Side-chain changes in a minibinder against a Brevundimonas nucleotidyl transferase

The starting design is an 84-residue, three-helix minibinder lying across a helix, a strand and neighbouring loops of its target, a polymerase nucleotidyl transferase domain-containing protein from Brevundimonas. Every structure and binding outcome described here is computed, and none is measured.

The target sequence, possibly a single domain of the protein: MDRPQTLLDQALAAVREERPTARALGVELIGIVGSVARGEARADSDVDIVYDVVGRPTLFDLGAIVVELEDRLGRPVDLIGREAMKPDRWAYMGRDLVVA

The starting design: SNLSPEELAEKEMRLGVRQLEKYVELAVLPDEIRDRALAMIEQGREALEAAGEEDPEEFNALLERLDAMMEEVKEAGAEAQAQQ

The two are predicted to dock like this:
């Protein structure tokens, strides 16, 4: 009996599947950070997904992307805006980045 | 998931405001990033006003959150300018 994919595997797949739609809205989905990326996620862990702004997304575009990612993953998703993040915070958070 | 169109739109709006709050909270707000944040806030306010008061409680809460973000973004810009 095969083991289920890890949550990280599922998150990477969700990012890859959503990437074309997000890109059309001006959002480039990059990868996963946080507990999921470290293999430390619990049953109640959120999935933290990093993005860059590459166009002019509206707040509704961000919401729609999150809705779709949550539907694919069955758990809460947070989008982490890399390009605007304070350098010290990104230096820490980005250590865990797993690029999709 | 199995939401009506109206419920889906409300969820997208609520989640969008949440993600914008995170963007503003985490950002260093140089002029370009600050302008992007303000544009998203303004667009969100215009969309809420056009939709009307389908759910007065949630509508007002979202407007208050957008206004609070606008003040936060303006305060951050003022602080950065004072340090130059």
């Amino acid at each position: 009996m095969d083991r289920p994919q890890t949550l990280l595997d599922q998150a990477l797949a969700a990012v890859r599947e959503e990437r074309p739609t997000a890109r059309a809205l001006g959002v480039e989905l990059i990868g996963i950070v946080g507990s999921v990326a470290r293999g430390e996620a619990r049953a109640d862990s959120d999935v933290d997904i990093v993005y860059d702004v590459v166009g002019r997304p509206t707040l509704f575009d961000l919401g729609a992307i999150v809705v779709e990612l949550e539907d694919r993953l069955g758990r809460p998703v947070d989008l982490i805006g890399r390009e605007a993040m304070k350098p010290d915070r990104w230096a820490y958070m980005g250590r865990d980045l797993v690029v999709a | 998931s199995n939401l009506s169109p109206e419920e889906l739109a409300e969820k997208e709006m609520r989640l969008g405001v949440r993600q914008l709050e995170k963007y503003v909270e985490l950002a260093v707000l140089p002029d370009e990033i600050r302008d992007r944040a303000l544009a998203m806030i303004e667009q969100g306010r215009e969309a809420l006003e056009a939709a009307g008061e389908e759910d007065p409680e949630e509508f007002n809460a979202l407007l208050e959150r957008l206004d609070a973000m606008m003040e936060e973004v303006k305060e951050a810009g003022a602080e950065a300018q004072a340090q130059q």

Binder helix 1 supplies most of the contact. Its K11, E12, M13, L15 and L20 cover the target helix from L59 to V67, its R18 and K22 form salt bridges with target D78, and its Q19 hydrogen-bonds to the backbone of target L79. Binder L26 and V28 pair with the backbone at target K86 and A84, while helix 2 touches target V53, T58 and F60. Each mutant is made from, and compared with, the best design so far, called the incumbent.

1. D67N, in binder helix 3, is predicted to impair binding severely. The aspartate has no steady contact with the target, yet with its neutral amide counterpart the binder finds no reliable placement. The contacts do not explain this.

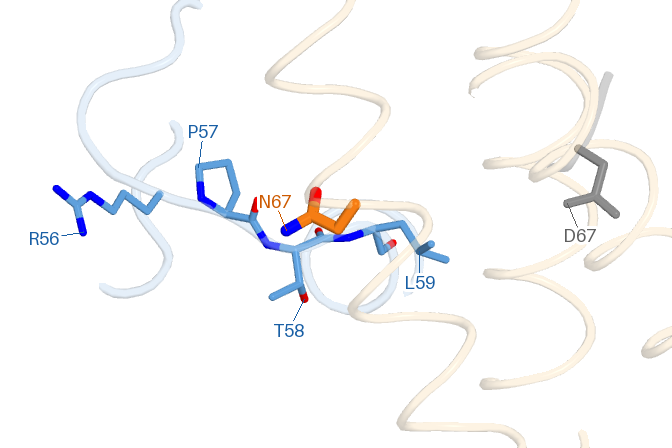
D67N laid onto the earlier design's pose near target R56 to L59, with the old side chain gray, the new one orange and target residues blue. Here and below, any dashes link polar atoms that lie close in one sampled model; the text follows the consensus of the predictions, so the two can differ.

2. Y23W, in helix 1, comes out far behind in the prediction. The tyrosine rests on target A84, whereas the tryptophan mutant has no dependable pose. The larger ring may not fit there.

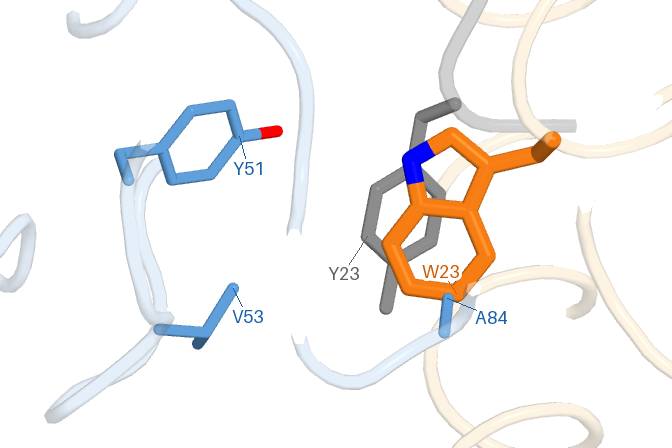
Y23W with target Y51, V53 and A84.

3. K22I, also in helix 1, is predicted to impair binding greatly. The lysine lies against target D78 and pairs with its charge; with isoleucine, the docking becomes uncertain. A hydrocarbon side chain cannot make that salt bridge, which plausibly accounts for the loss.

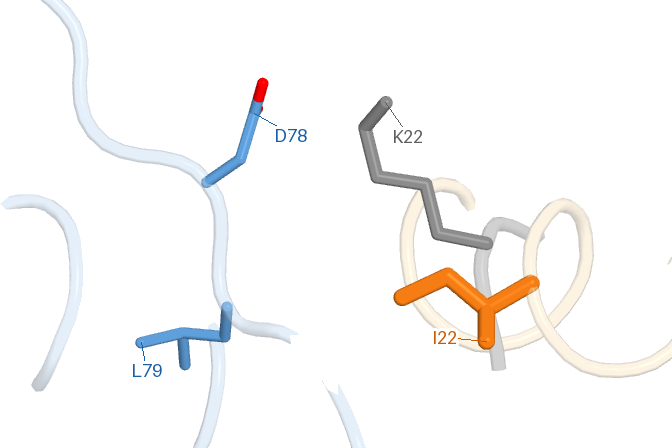
K22I laid onto the earlier design's pose beside target D78 and L79.

4. Together, Y23H and Q43R fall far behind in the prediction. Binder Y23 touches target A84, and Q43 in helix 2 touches target T58 and F60. The mutant has no trustworthy pose, and the effects of the smaller ring and the added charge cannot be separated.

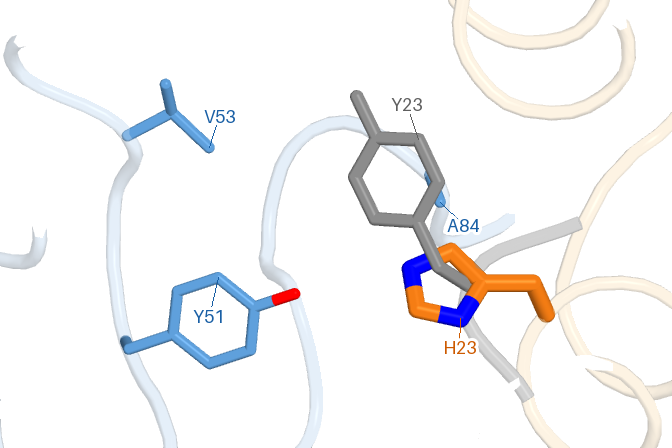
Y23H with target Y51, V53 and A84.

5. L26F, at the end of helix 1, leaves predicted binding about the same. Phenylalanine keeps the backbone hydrogen bond to target K86 and the contact with R89, but gives up the leucine's contact with M85; binder Q43 also leaves target T58. The ring seems tolerated, perhaps because the backbone bond survives. The starting design remains the incumbent.

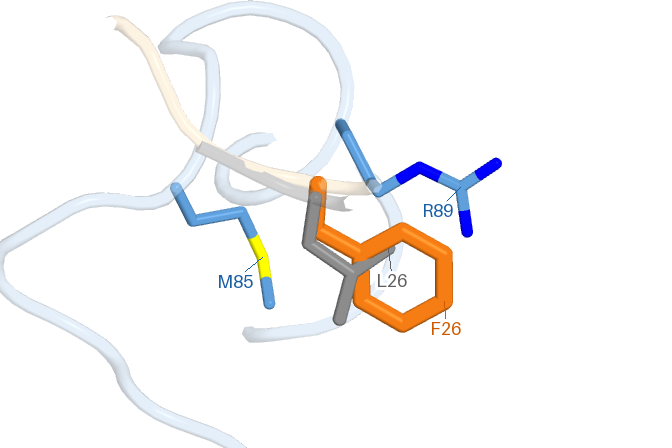
L26F beside target M85 and R89.

6. A27S, in the loop after helix 1, comes out far ahead in the prediction. The alanine packs against target A84, which the serine only grazes, so local contact does not explain the gain. Elsewhere, binder E12 reaches target F60, E25 makes a backbone hydrogen bond with target R89, and D67 meets target T58. Helix 2 loses contacts with target V53, T58 and A84, suggesting that the binder settles differently. This mutant becomes the incumbent.

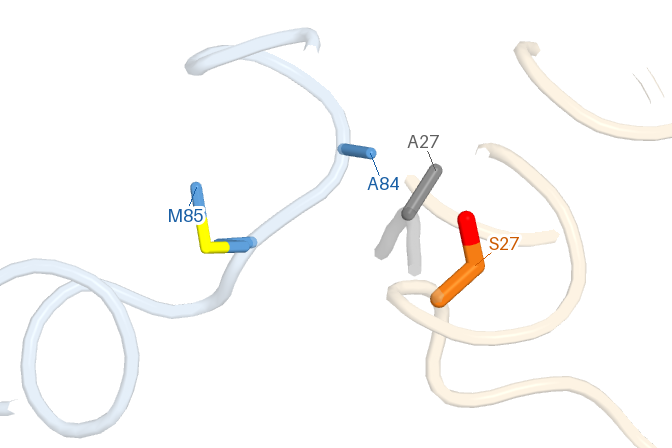
A27S beside target A84 and M85.

7. Combining K22I with D67N is predicted to impair binding sharply. In the incumbent, K22 pairs with target D78, while D67 now touches target T58 and hydrogen-bonds to the backbone of L59. No convincing pose emerges for the mutant, echoing the result of each change alone in the starting design.

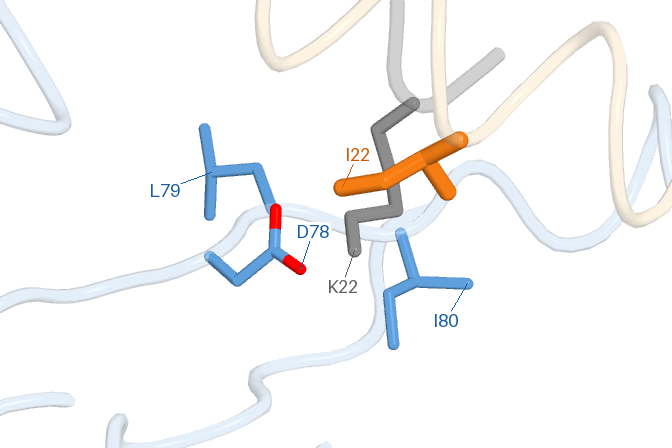
K22I with target D78, L79 and I80.

8. With L15K, in helix 1, the design lands far behind in the prediction. The leucine covers target V66 and V67, and the lysine mutant cannot be placed with confidence. Leucine suits these nonpolar valines, though without a pose the reason lysine fares badly here is unclear.

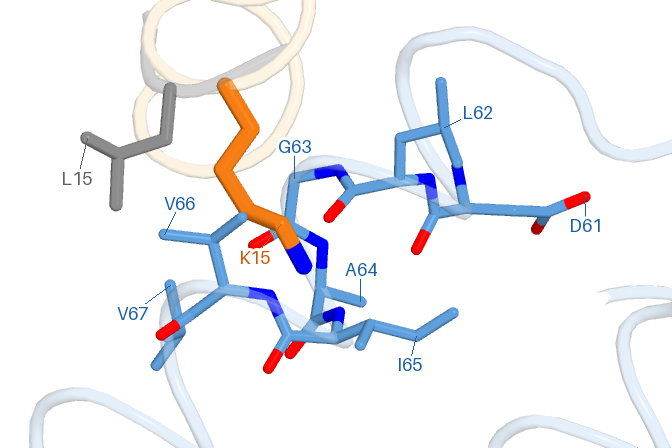
L15K laid onto the earlier design's pose along target D61 to V67.

9. E12K with Q81I is predicted to improve binding. In helix 1, the lysine keeps the glutamate's contacts with target F60, G63 and A64 but leaves V67. In helix 3, the isoleucine packs against target A84, replacing the glutamine's hydrogen bond to that backbone and its contact with target K86. Binder L26 regains its backbone bond to target K86 and S27 settles against target A84, while L15 leaves target V67 and Y23 leaves target A84. Nonpolar packing on the alanine may help, but neither change can be credited alone. Both enter the incumbent.

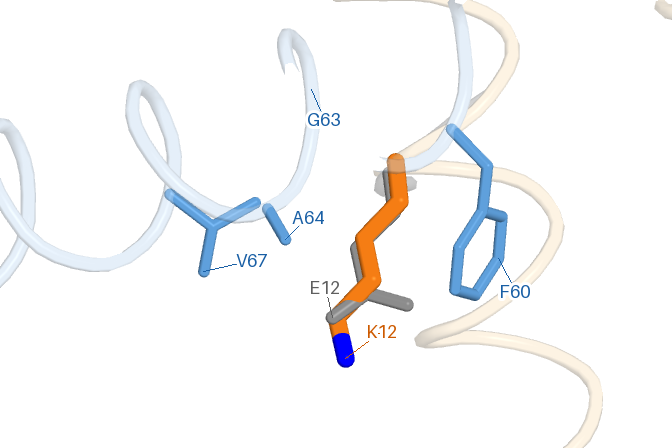
E12K with target F60, G63, A64 and V67.

10. The prediction puts G77A, in helix 3, far behind. The glycine only brushes target A84, and the alanine mutant has no settled pose. Although alanine usually suits a helix, there may be no room here for even a methyl group.

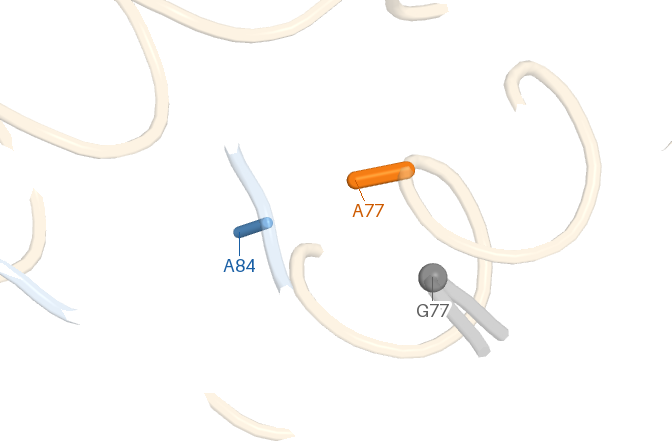
G77A near target A84.

11. L15A paired with M70S comes out far behind in the prediction. Alanine still touches target V66, and serine, in helix 3, keeps the methionine's contact with target L59 but not T58. Binder A9, K12 and M13 lose contacts along the target helix, although Y23 and S27 gain hydrogen bonds and L63 reaches target F60. Shrinking both side chains probably leaves the nonpolar surface poorly covered; the share of each is unknown.

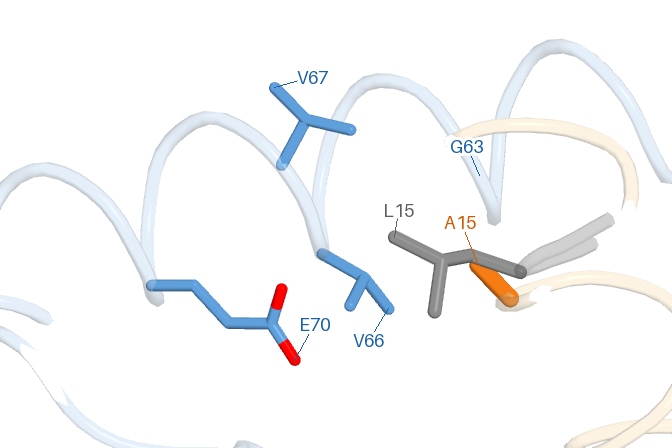
L15A with target G63, V66, V67 and E70.

12. K74Y, in helix 3, is predicted to improve binding. Where the lysine scarcely reaches target V53, tyrosine packs against it and hydrogen-bonds to target Y51. A ring bearing a hydroxyl seems well matched to this mixed nonpolar and polar site. Binder Y23 returns to target A84, E25 gains a backbone bond with target K86, and L66 meets target L59, while A9 leaves target F60. The incumbent now includes Y74.

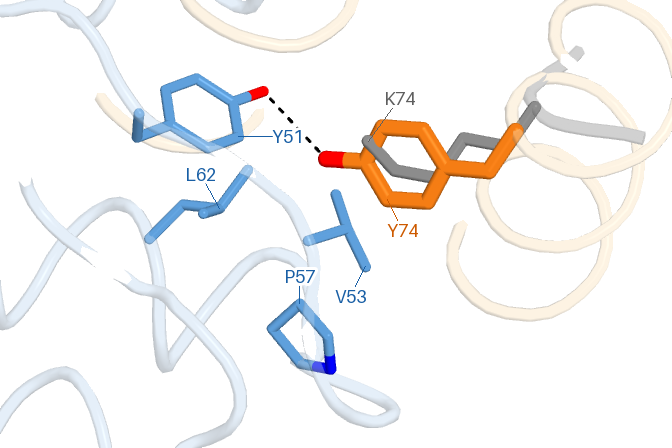
K74Y with target Y51, V53, P57 and L62.

13. K22I together with A78L trails in the prediction. Isoleucine still lies against target D78, but without the salt bridge. In helix 3, the alanine's faint contact with target A84 gives way to leucine against target E83. Binder L15, L26 and L63 gain contacts, while K11 and K12 lose some on the target helix. Nonpolar groups beside acidic residues are a likely cost, though the changes are not separated here.

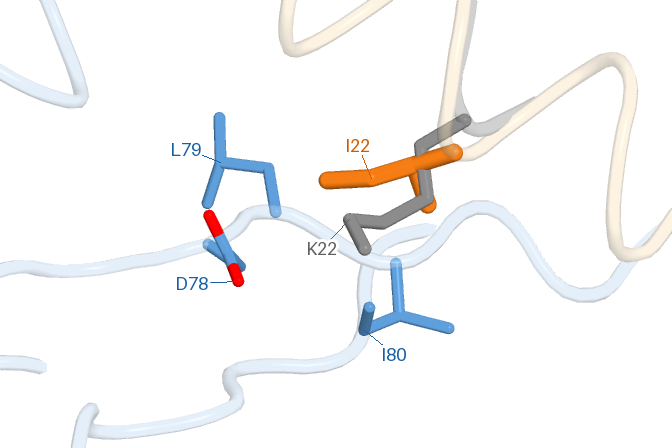
K22I beside target D78, L79 and I80.

14. L15K with D67N comes out about level in the prediction. The lysine keeps the leucine's contact with target V66, adds G63 and forms a salt bridge with E70. The asparagine retains the aspartate's contact with target T58 and its bond to the L59 backbone. Binder K12 gains target V67, and Q19 loses target L62. The salt bridge may offset a cost, but the contacts do not show why each change fares so much worse alone in earlier designs. The incumbent stays.

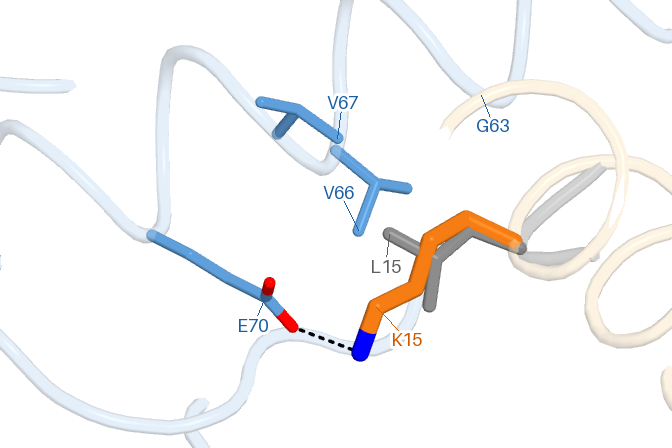
L15K with target G63, V66, V67 and E70.

15. E71P, in helix 3, is predicted to impair binding. The glutamate's salt bridge with target R56 is replaced by a proline contact with target T58. Binder K11 and K12 lose contacts on the target helix, despite gains that include a salt bridge from binder E25 to target R89. The lost charge and proline's tendency to distort helices may both contribute.

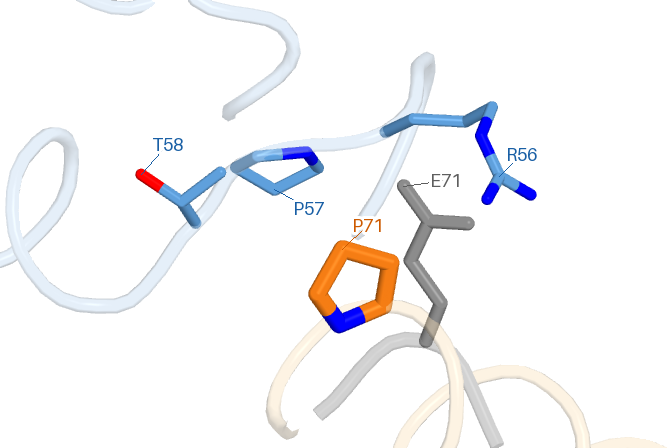
E71P beside target R56, P57 and T58.

16. D67N on its own falls far behind in the prediction. The aspartate touches target T58 and bonds to the L59 backbone, and the mutant has no reliable pose. Since asparagine makes those same contacts when paired with L15K, the effect appears to depend on context, and the contacts leave it unexplained.

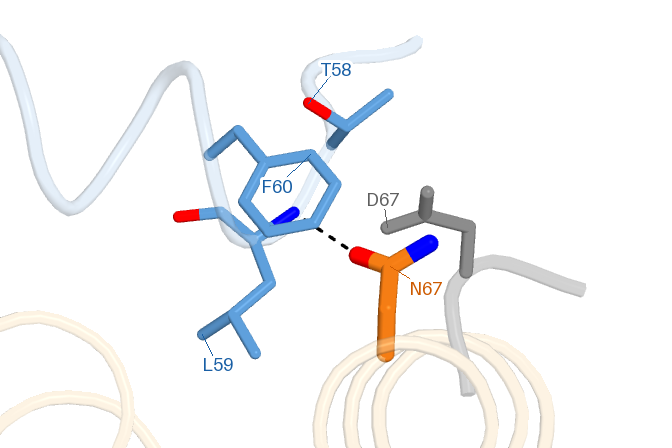
D67N with target T58, L59 and F60.

17. K22L combined with Y74W is predicted to impair binding. Leucine touches target I80 in place of the lysine's salt bridge with D78. Tryptophan keeps the tyrosine's interactions with target Y51 and V53 and extends to P57, T58 and L62. Binder K12 and L15 gain contact with target L59, while M13 loses it and K12 leaves target G63 and A64. The missing salt bridge is a plausible cause, but tryptophan is not tested alone.

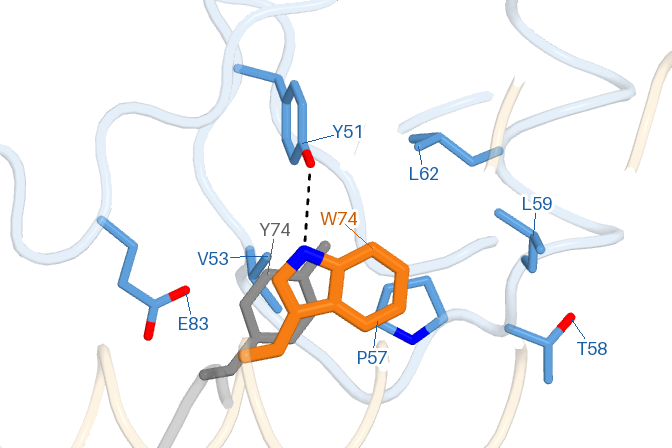
Y74W with target Y51, V53, P57, T58, L59, L62 and E83.

The best design overall carries E12K, A27S, K74Y and Q81I. It comes out far ahead of the start in the prediction, with a confidently modelled interface formed mainly by helices 1 and 3.

Its sequence: SNLSPEELAEKKMRLGVRQLEKYVELSVLPDEIRDRALAMIEQGREALEAAGEEDPEEFNALLERLDAMMEEVYEAGAEAIAQQ

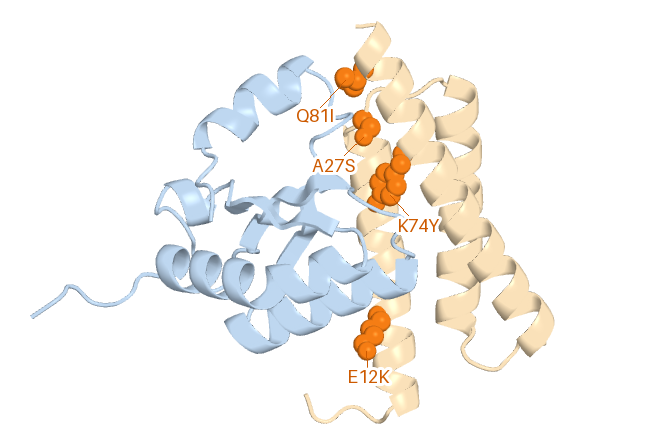
The final complex, with the target pale blue, the binder pale orange and side chains that differ from the start as orange spheres.

The predictions favor a binder that covers the target helix from L59 to V67 with nonpolar surface, supplied by binder M13, L15, L20, L66 and M70 and the long side chain of K12. Around that patch they favor complementary charges: binder R18 and K22 against target D78, and binder E71 against target R56. Hydrogen bonds to the target backbone come from binder Q19 at L79, D67 at L59, and the backbone of L26 and V28 at K86 and A84. Target Y51 and V53 suit a tyrosine at binder position 74. Near target A84, the favored binder residues are tyrosine at 23, serine at 27, glycine at 77 and isoleucine at 81, the last tested only alongside K12.

The predictions disfavor a nonpolar replacement for binder K22, tryptophan at 23, alanine at 77, proline at 71, and shrinking L15 and M70 together. Lysine at 15 and asparagine at 67 are disfavored singly and no better than neutral as a pair.